Student: Which surface does the binder cover? The target is a barstar (barnase inhibitor) domain-containing protein from an unclassified Butyrivibrio, and the binder is a nanobody.

Target: MTVISTIQRTTTRALNYCMSHEDQTMGQVFYIDLTGISSKEELQALLTKELPLPDYYGSNLDALYDVLTEQGEGWNLIFYNVTKITVDMENYLTKLQKMCKNAANECDNLQIRFFP

Starting nanobody: QVQLVETGGGLVQAGGSLRLSCAASGRTSIFPFMAWFRQAPGTEREFVALIHKVGIPNYADSVKGRFVISRDNDKNMAYLQMNSLKSEDTAIYYCGAKESTRSGLILNRNSYDYWGQGTQVTVSS

Co-folded model of the target and the binder:
Amino acid sequence: MTVISTIQRTTTRALNYCMSHEDQTMGQVFYIDLTGISSKEELQALLTKELPLPDYYGSNLDALYDVLTEQGEGWNLIFYNVTKITVDMENYLTKLQKMCKNAANECDNLQIRFFP
Amino acid sequence: QVQLVETGGGLVQAGGSLRLSCAASGRTSIFPFMAWFRQAPGTEREFVALIHKVGIPNYADSVKGRFVISRDNDKNMAYLQMNSLKSEDTAIYYCGAKESTRSGLILNRNSYDYWGQGTQVTVSS
Repeated sequence: MTVISTIQRTTTRALNYCMSHEDQTMGQVFYIDLTGISSKEELQALLTKELPLPDYYGSNLDALYDVLTEQGEGWNLIFYNVTKITVDMENYLTKLQKMCKNAANECDNLQIRFFP
Repeated sequence: QVQLVETGGGLVQAGGSLRLSCAASGRTSIFPFMAWFRQAPGTEREFVALIHKVGIPNYADSVKGRFVISRDNDKNMAYLQMNSLKSEDTAIYYCGAKESTRSGLILNRNSYDYWGQGTQVTVSS
């Protein structure tokens, strides 16, 4: 009997959010096409279309970090055509990549890759 | 009518290599995803590898580093190069193709719209 001690609740965001589950579902892979993304709103709409985000999703990078670290065990995200984002979005893309690196560092079984 | 035909299966010694091919016909457009699954006797058909139409692959953990999936969109072909074969790789290998660009659940066989008849791979020790 493995009762998952999933409820090691600390207030620090860096601890225990990405729980290892003996989950019955297979890992999931998501291919996310960044071609022509020209605003934060377009990016967030794309993410909502491609990822199984919760109804309460706040449509920002902090909200995405929370979802990835809370529910992203076993996920494999593949962002591609990264160089085809509009120039106005380059700083936001950098923030996205940094947040994804941080989330993947918190979770052994979360993979996020970016391809040109 | 879409058809997928696998070739290249056979008998090979452990440690050996084999290359599978999948030819898709009956359609002029490029499938967003093509994949290889395999089924050993008494088991469910399991994911091996997939490749997006832009050439980015994904692999099951059990084959990472040993298998390489590729595709030729002009010829509507997918390939599976299998190296360092093990006895547990023995199975019927199936080529699958998916019409939709949505990628959720693409590791699940039920996400794929078309399947070939399969080709037997047997790895002897």

Tutor: It covers a largely hydrophobic patch of beta strands, including target Val29, Phe30, Tyr31, Ile78, Tyr80 and Phe115, plus loop residues Met26 and Gly27. All three of the nanobody's binding loops, the CDRs, meet at target Tyr31. Numbering is sequential along each chain, with no antibody scheme. The structures and binding effects are all predictions and may be mistaken.

Student: What happens with the binder mutation p.Leu107Phe, in CDR3?

Tutor: It is predicted to be severely damaging. Leucine rests against target Met26, Gly27 and Val29, whereas with phenylalanine the nanobody cannot be placed reliably. The rigid ring may be too bulky here, but there are no dependable new contacts to confirm that.

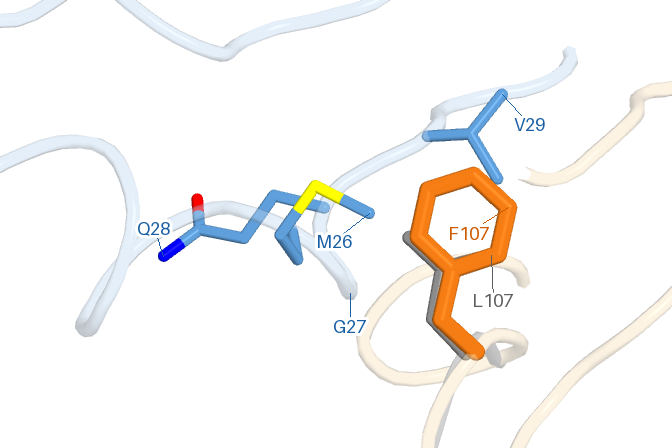
The p.Leu107Phe site, with the old side chain in gray, the new one in orange, and target Met26, Gly27, Gln28 and Val29 in blue. Dashes in these pictures mark polar contacts in a single prediction; only those that persist from model to model count as bonds in the text.

Student: What about p.Arg109Glu, also in CDR3?

Tutor: This charge reversal is predicted to be advantageous, and the variant becomes the best design so far. Neither side chain keeps a lasting contact with the target. Elsewhere, binder Arg102 settles against target Lys49, while binder Ser103 loses its packing against target Tyr31. The benefit may be indirect, as the contacts do not clearly explain it.

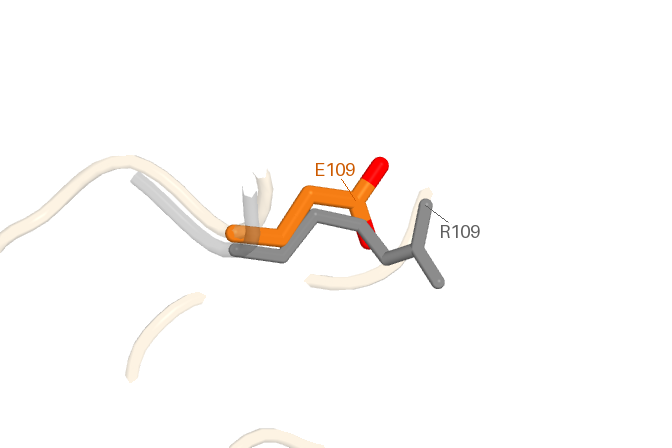
The p.Arg109Glu site, with no target residue near enough to be drawn.

Student: With Glu109 carried forward, how do p.Gly104Ala and p.Leu107Pro fare together?

Tutor: The pair is predicted to be highly damaging. In CDR3, Ala104 only grazes target Val29 and Phe30, as glycine does. Pro107 keeps the contacts with target Gly27 and Val29 and adds Gln28. However, binder Ile106 loses its hold on target Val29 and Tyr31, and binder Arg102 its packing against Lys49. Both mutations restrict the backbone and could distort the loop, so neither can be blamed alone.

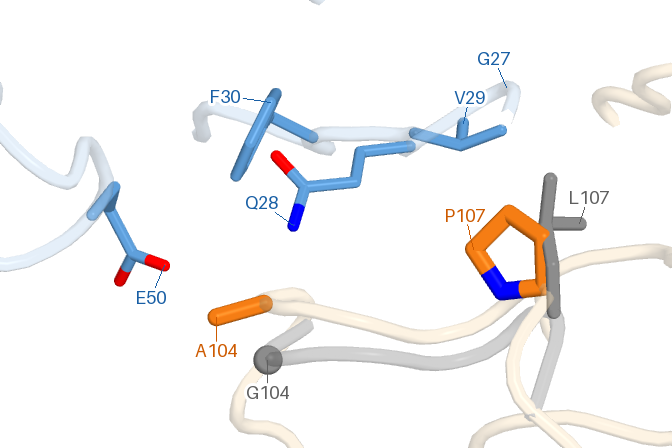
Mutations p.Gly104Ala and p.Leu107Pro beside target Gly27, Gln28, Val29, Phe30 and Glu50.

Student: And p.Ile106Val, in the same loop?

Tutor: That is predicted to be damaging. Isoleucine lies against both target Val29 and Tyr31, while valine, one carbon smaller, only brushes Val29. Binder Ser103 regains its packing against Tyr31, but that apparently cannot make up for the lost hydrophobic reach.

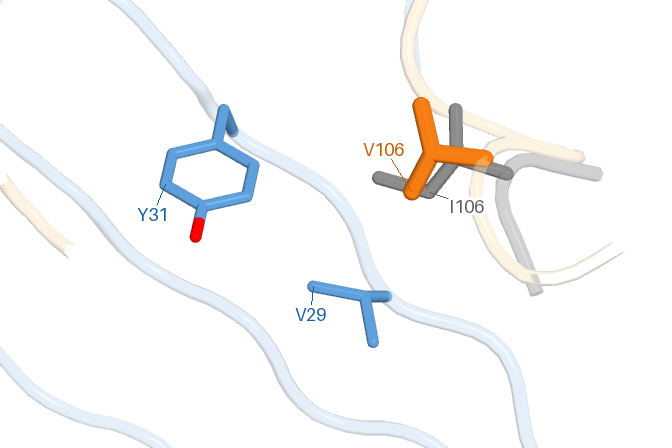
Mutation p.Ile106Val with target Val29 and Tyr31.

Student: What comes of combining p.Phe33Met in CDR1 with p.Arg102Lys in CDR3?

Tutor: A strongly damaging effect is predicted. Methionine still meets target Tyr31, as phenylalanine does. Arg102 leans on target Lys49, hydrogen-bonds to its backbone and forms a salt bridge with target Glu50, while lysine sustains none of this despite its equal charge. Binder His52 also loses its hydrogen bond to target Tyr80, though binder Gly104 gains a backbone bond to Val29. The cost could come from either mutation or both.

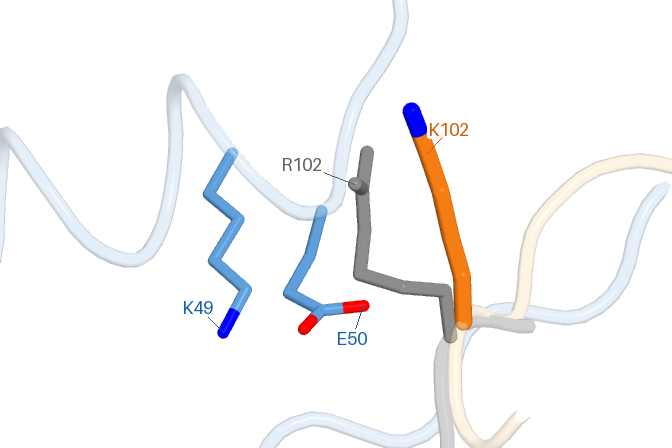
Mutation p.Arg102Lys with target Lys49 and Glu50.

Student: How about the neighbours p.Arg102Thr and p.Ser103Phe?

Tutor: Together they are predicted to be severely damaging. Threonine gives up arginine's contacts with target Lys49 and Glu50. Phe103 keeps serine's contact with target Phe30 and reaches Glu50, but lacks the hydroxyl for serine's hydrogen bond to the target Tyr31 backbone. The bond between binder His52 and target Tyr80 goes too. These polar losses plausibly outweigh the added packing, though each mutation's share is unknown.

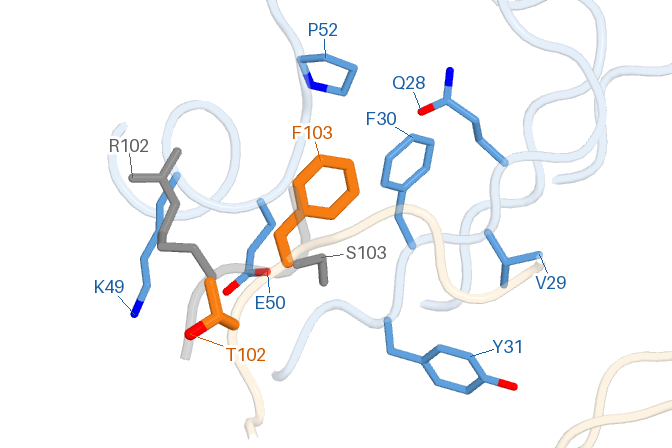
Mutations p.Arg102Thr and p.Ser103Phe among target residues including Phe30, Tyr31, Lys49 and Glu50.

Student: What does p.Leu107Val do?

Tutor: It is predicted to be damaging. Valine touches target Gly27 and Val29 just as leucine does in the best design so far, so the contacts offer no explanation. A shorter side chain that branches next to the backbone may fit less snugly.

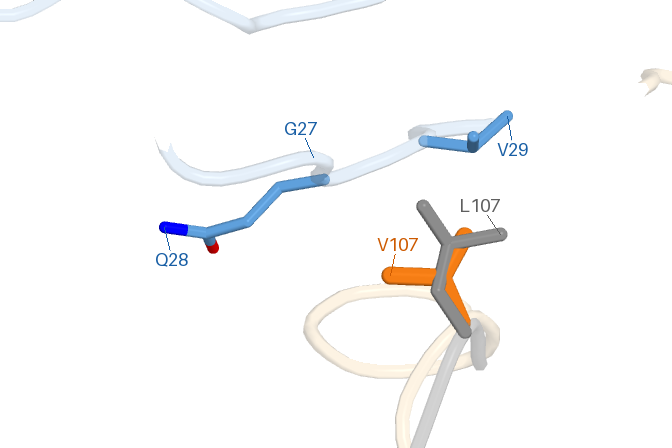
Mutation p.Leu107Val with target Gly27, Gln28 and Val29.

Student: And p.His52Ile, in CDR2?

Tutor: This one is predicted to be tolerated, with essentially no change, and His52 stays. Isoleucine preserves the packing against target Tyr31 and Tyr80 but cannot make histidine's hydrogen bond to Tyr80. That suggests covering the two rings matters more than the bond.

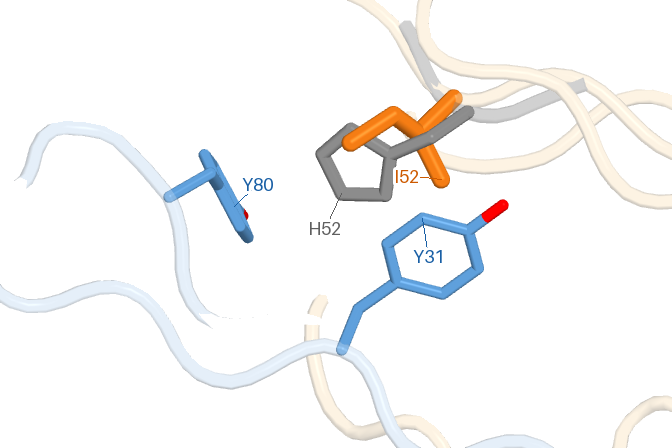
Mutation p.His52Ile with target Tyr31 and Tyr80.

Student: How does p.Leu107Thr compare with the best design so far?

Tutor: Threonine is predicted to be damaging. Leucine's packing against target Gly27 and Val29 gives way to glancing contacts with those residues and Met26, and binder Arg102 stops resting on target Lys49. Threonine is probably too short and polar for this spot.

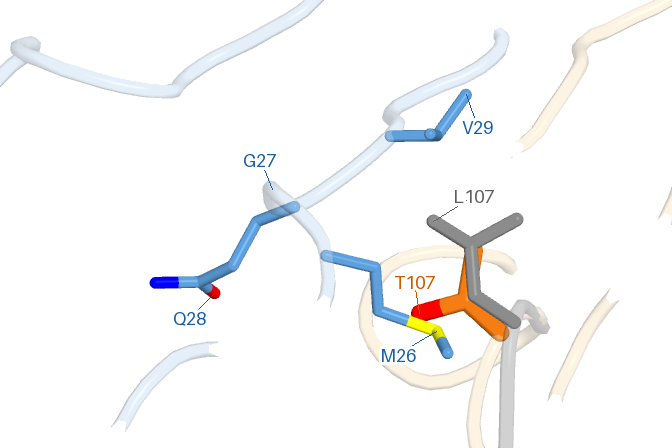
Mutation p.Leu107Thr beside target Met26, Gly27, Gln28 and Val29.

Student: What about p.Val54Tyr in CDR2 together with p.Ser103Val?

Tutor: The combination is predicted to be highly damaging. Beforehand, Val54 touches target Tyr80, and Ser103 touches target Phe30 and bonds to the Tyr31 backbone. The variant has no trustworthy bound arrangement. Extra bulk at 54 or the missing hydroxyl at 103 could be responsible.

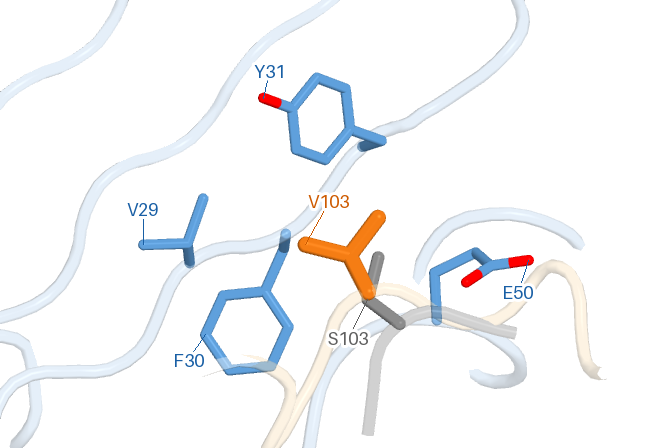
Mutation p.Ser103Val, with the variant overlaid on the earlier design's pose, near target Val29, Phe30, Tyr31 and Glu50.

Student: And p.Asn58Arg, in CDR2?

Tutor: It is predicted to be severely damaging. Asparagine sits by target Val29, but with arginine the nanobody's placement becomes uncertain. Target Arg113 is nearby, so crowding or repulsion between positive charges is a reasonable guess.

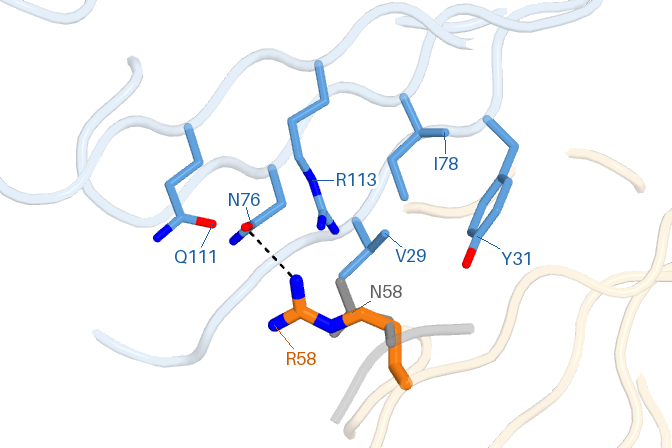
Mutation p.Asn58Arg among target residues including Val29, Tyr31, Ile78 and Arg113.

Student: What happens with p.Val54Ser plus p.Ser103Asn?

Tutor: They are predicted to be advantageous, and both join Glu109 in the best design so far. Ser54 keeps valine's contact with target Tyr80. Asn103 retains serine's contact with target Phe30 and its bond to the Tyr31 backbone, then adds packing against Tyr31 and a hydrogen bond to Glu50. Binder Gly104 also gains a backbone-to-backbone bond with target Val29. In exchange, binder His52 loses its bond to Tyr80, and binder Arg102 its bond and packing with Lys49. Asparagine's amide seems suited to bridging two polar partners, but Ser54 may share the credit.

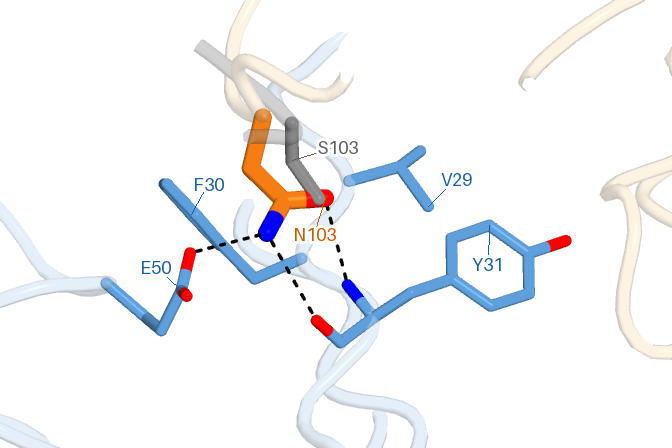
Mutation p.Ser103Asn with target Val29, Phe30, Tyr31 and Glu50.

Student: On that background, what does p.Asn58Val do?

Tutor: Valine is predicted to be advantageous, and it is carried forward. In this background Asn58 only skims target Val29, Tyr31, Asn76, Ile78 and Arg113, whereas Val58 nestles against Val29. A compact nonpolar side chain probably suits that hydrophobic neighbour better than an amide or a long, charged arginine.

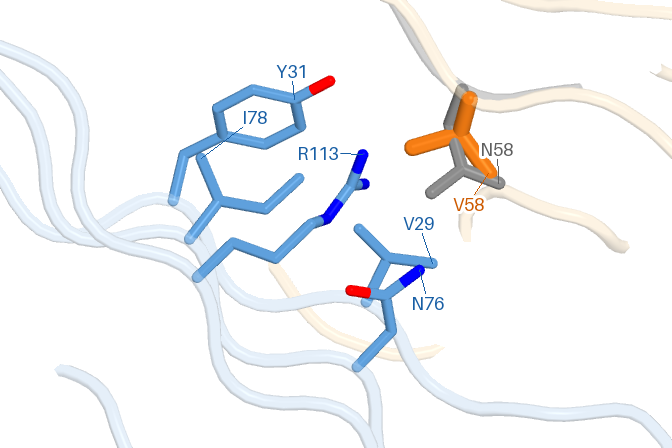
Mutation p.Asn58Val with target Val29, Tyr31, Asn76, Ile78 and Arg113.

Student: How do p.Ser54Ile and p.Asn103Leu fare?

Tutor: This pair is predicted to be strongly damaging. Ile54 still meets target Tyr80. Leu103 keeps only target Phe30, losing the Tyr31 packing and the hydrogen bonds to Tyr31 and Glu50. Binder Gly104 loses its bond to Val29, and binder Ile56 its contact with Tyr80. New contacts from binder Pro57 to target Arg113 and binder Leu105 to target Met26 apparently do not compensate. Leucine resembles asparagine in shape, which points to lost polarity, although Ile54 may contribute.

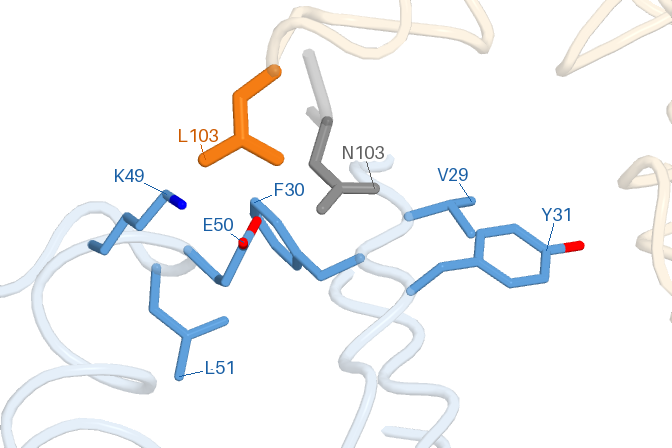
Mutation p.Asn103Leu among target residues including Val29, Phe30, Tyr31 and Glu50.

Student: What about p.Ser54Arg?

Tutor: A highly damaging effect is predicted. Arginine keeps serine's contact with target Tyr80 and adds hydrogen bonds to target Asn81 and the Pro116 backbone. But it brings its positive charge close to target Lys84, and binder Leu105 loses its contact with target Gln28. The repulsion may cost more than the new bonds provide.

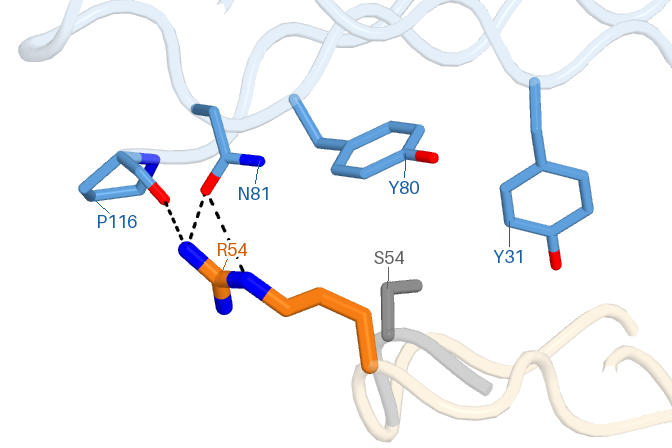
Mutation p.Ser54Arg with target Tyr31, Tyr80, Asn81 and Pro116.

Student: And p.Asn103Met?

Tutor: It is predicted to be severely damaging. Methionine covers target Phe30 and Tyr31 as asparagine does, but the hydrogen bonds to the Tyr31 backbone and Glu50 vanish, along with the bond from binder Gly104 to target Val29. Because this single mutation preserves the packing partners, it suggests that hydrogen bonding is what position 103 needs.

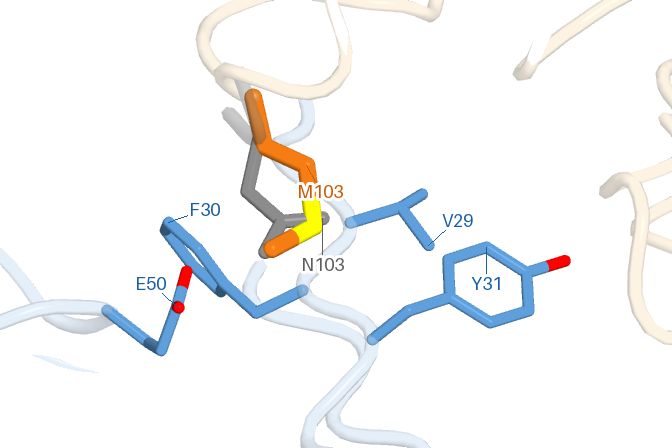
Mutation p.Asn103Met with target Val29, Phe30, Tyr31 and Glu50.

Student: Which design comes out best overall?

Tutor: The one carrying p.Val54Ser, p.Asn58Val, p.Ser103Asn and p.Arg109Glu. Together these are predicted to be strongly advantageous over the start, and the interface is modelled with confidence.

Its sequence is: QVQLVETGGGLVQAGGSLRLSCAASGRTSIFPFMAWFRQAPGTEREFVALIHKSGIPVYADSVKGRFVISRDNDKNMAYLQMNSLKSEDTAIYYCGAKESTRNGLILNENSYDYWGQGTQVTVSS

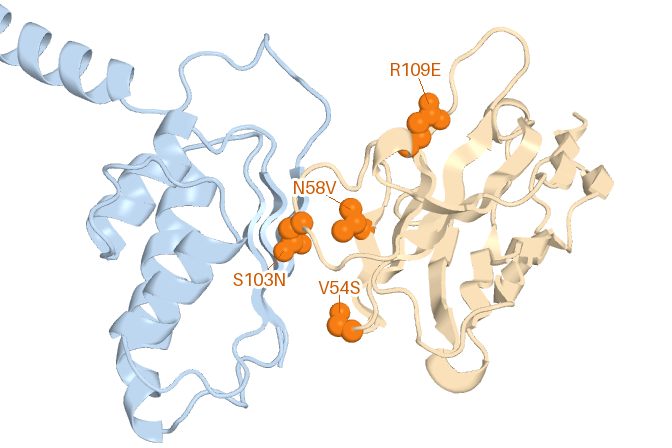
The whole final complex, with the target in pale blue, the binder in pale orange and side chains that differ from the start as orange spheres.

Student: So what does this target want from a binder?

Tutor: The predictions favor hydrophobic cover over its strands, with hydrogen bonds to their exposed backbone. Binder Phe33, Leu50, His52, Ile56 and Ile106 surround target Tyr31, and Ile56 also bonds to it and reaches Ile78, Tyr80 and Phe115. Around target Val29, they favor valine at binder position 58, isoleucine at 106 and leucine at 107.

At binder position 103 they favor a small hydrogen-bonding side chain, with asparagine linking the target Tyr31 backbone and Glu50 while Gly104 bonds to Val29. Position 52 accepts histidine or isoleucine, serine serves at 54, and glutamate is preferred to arginine at 109 without any lasting contact.

They argue against arginine at 54 or 58, shortening Ile106, exchanging Leu107 for a shorter or aromatic side chain, and trading the hydrogen bonds at 103 for hydrophobic bulk.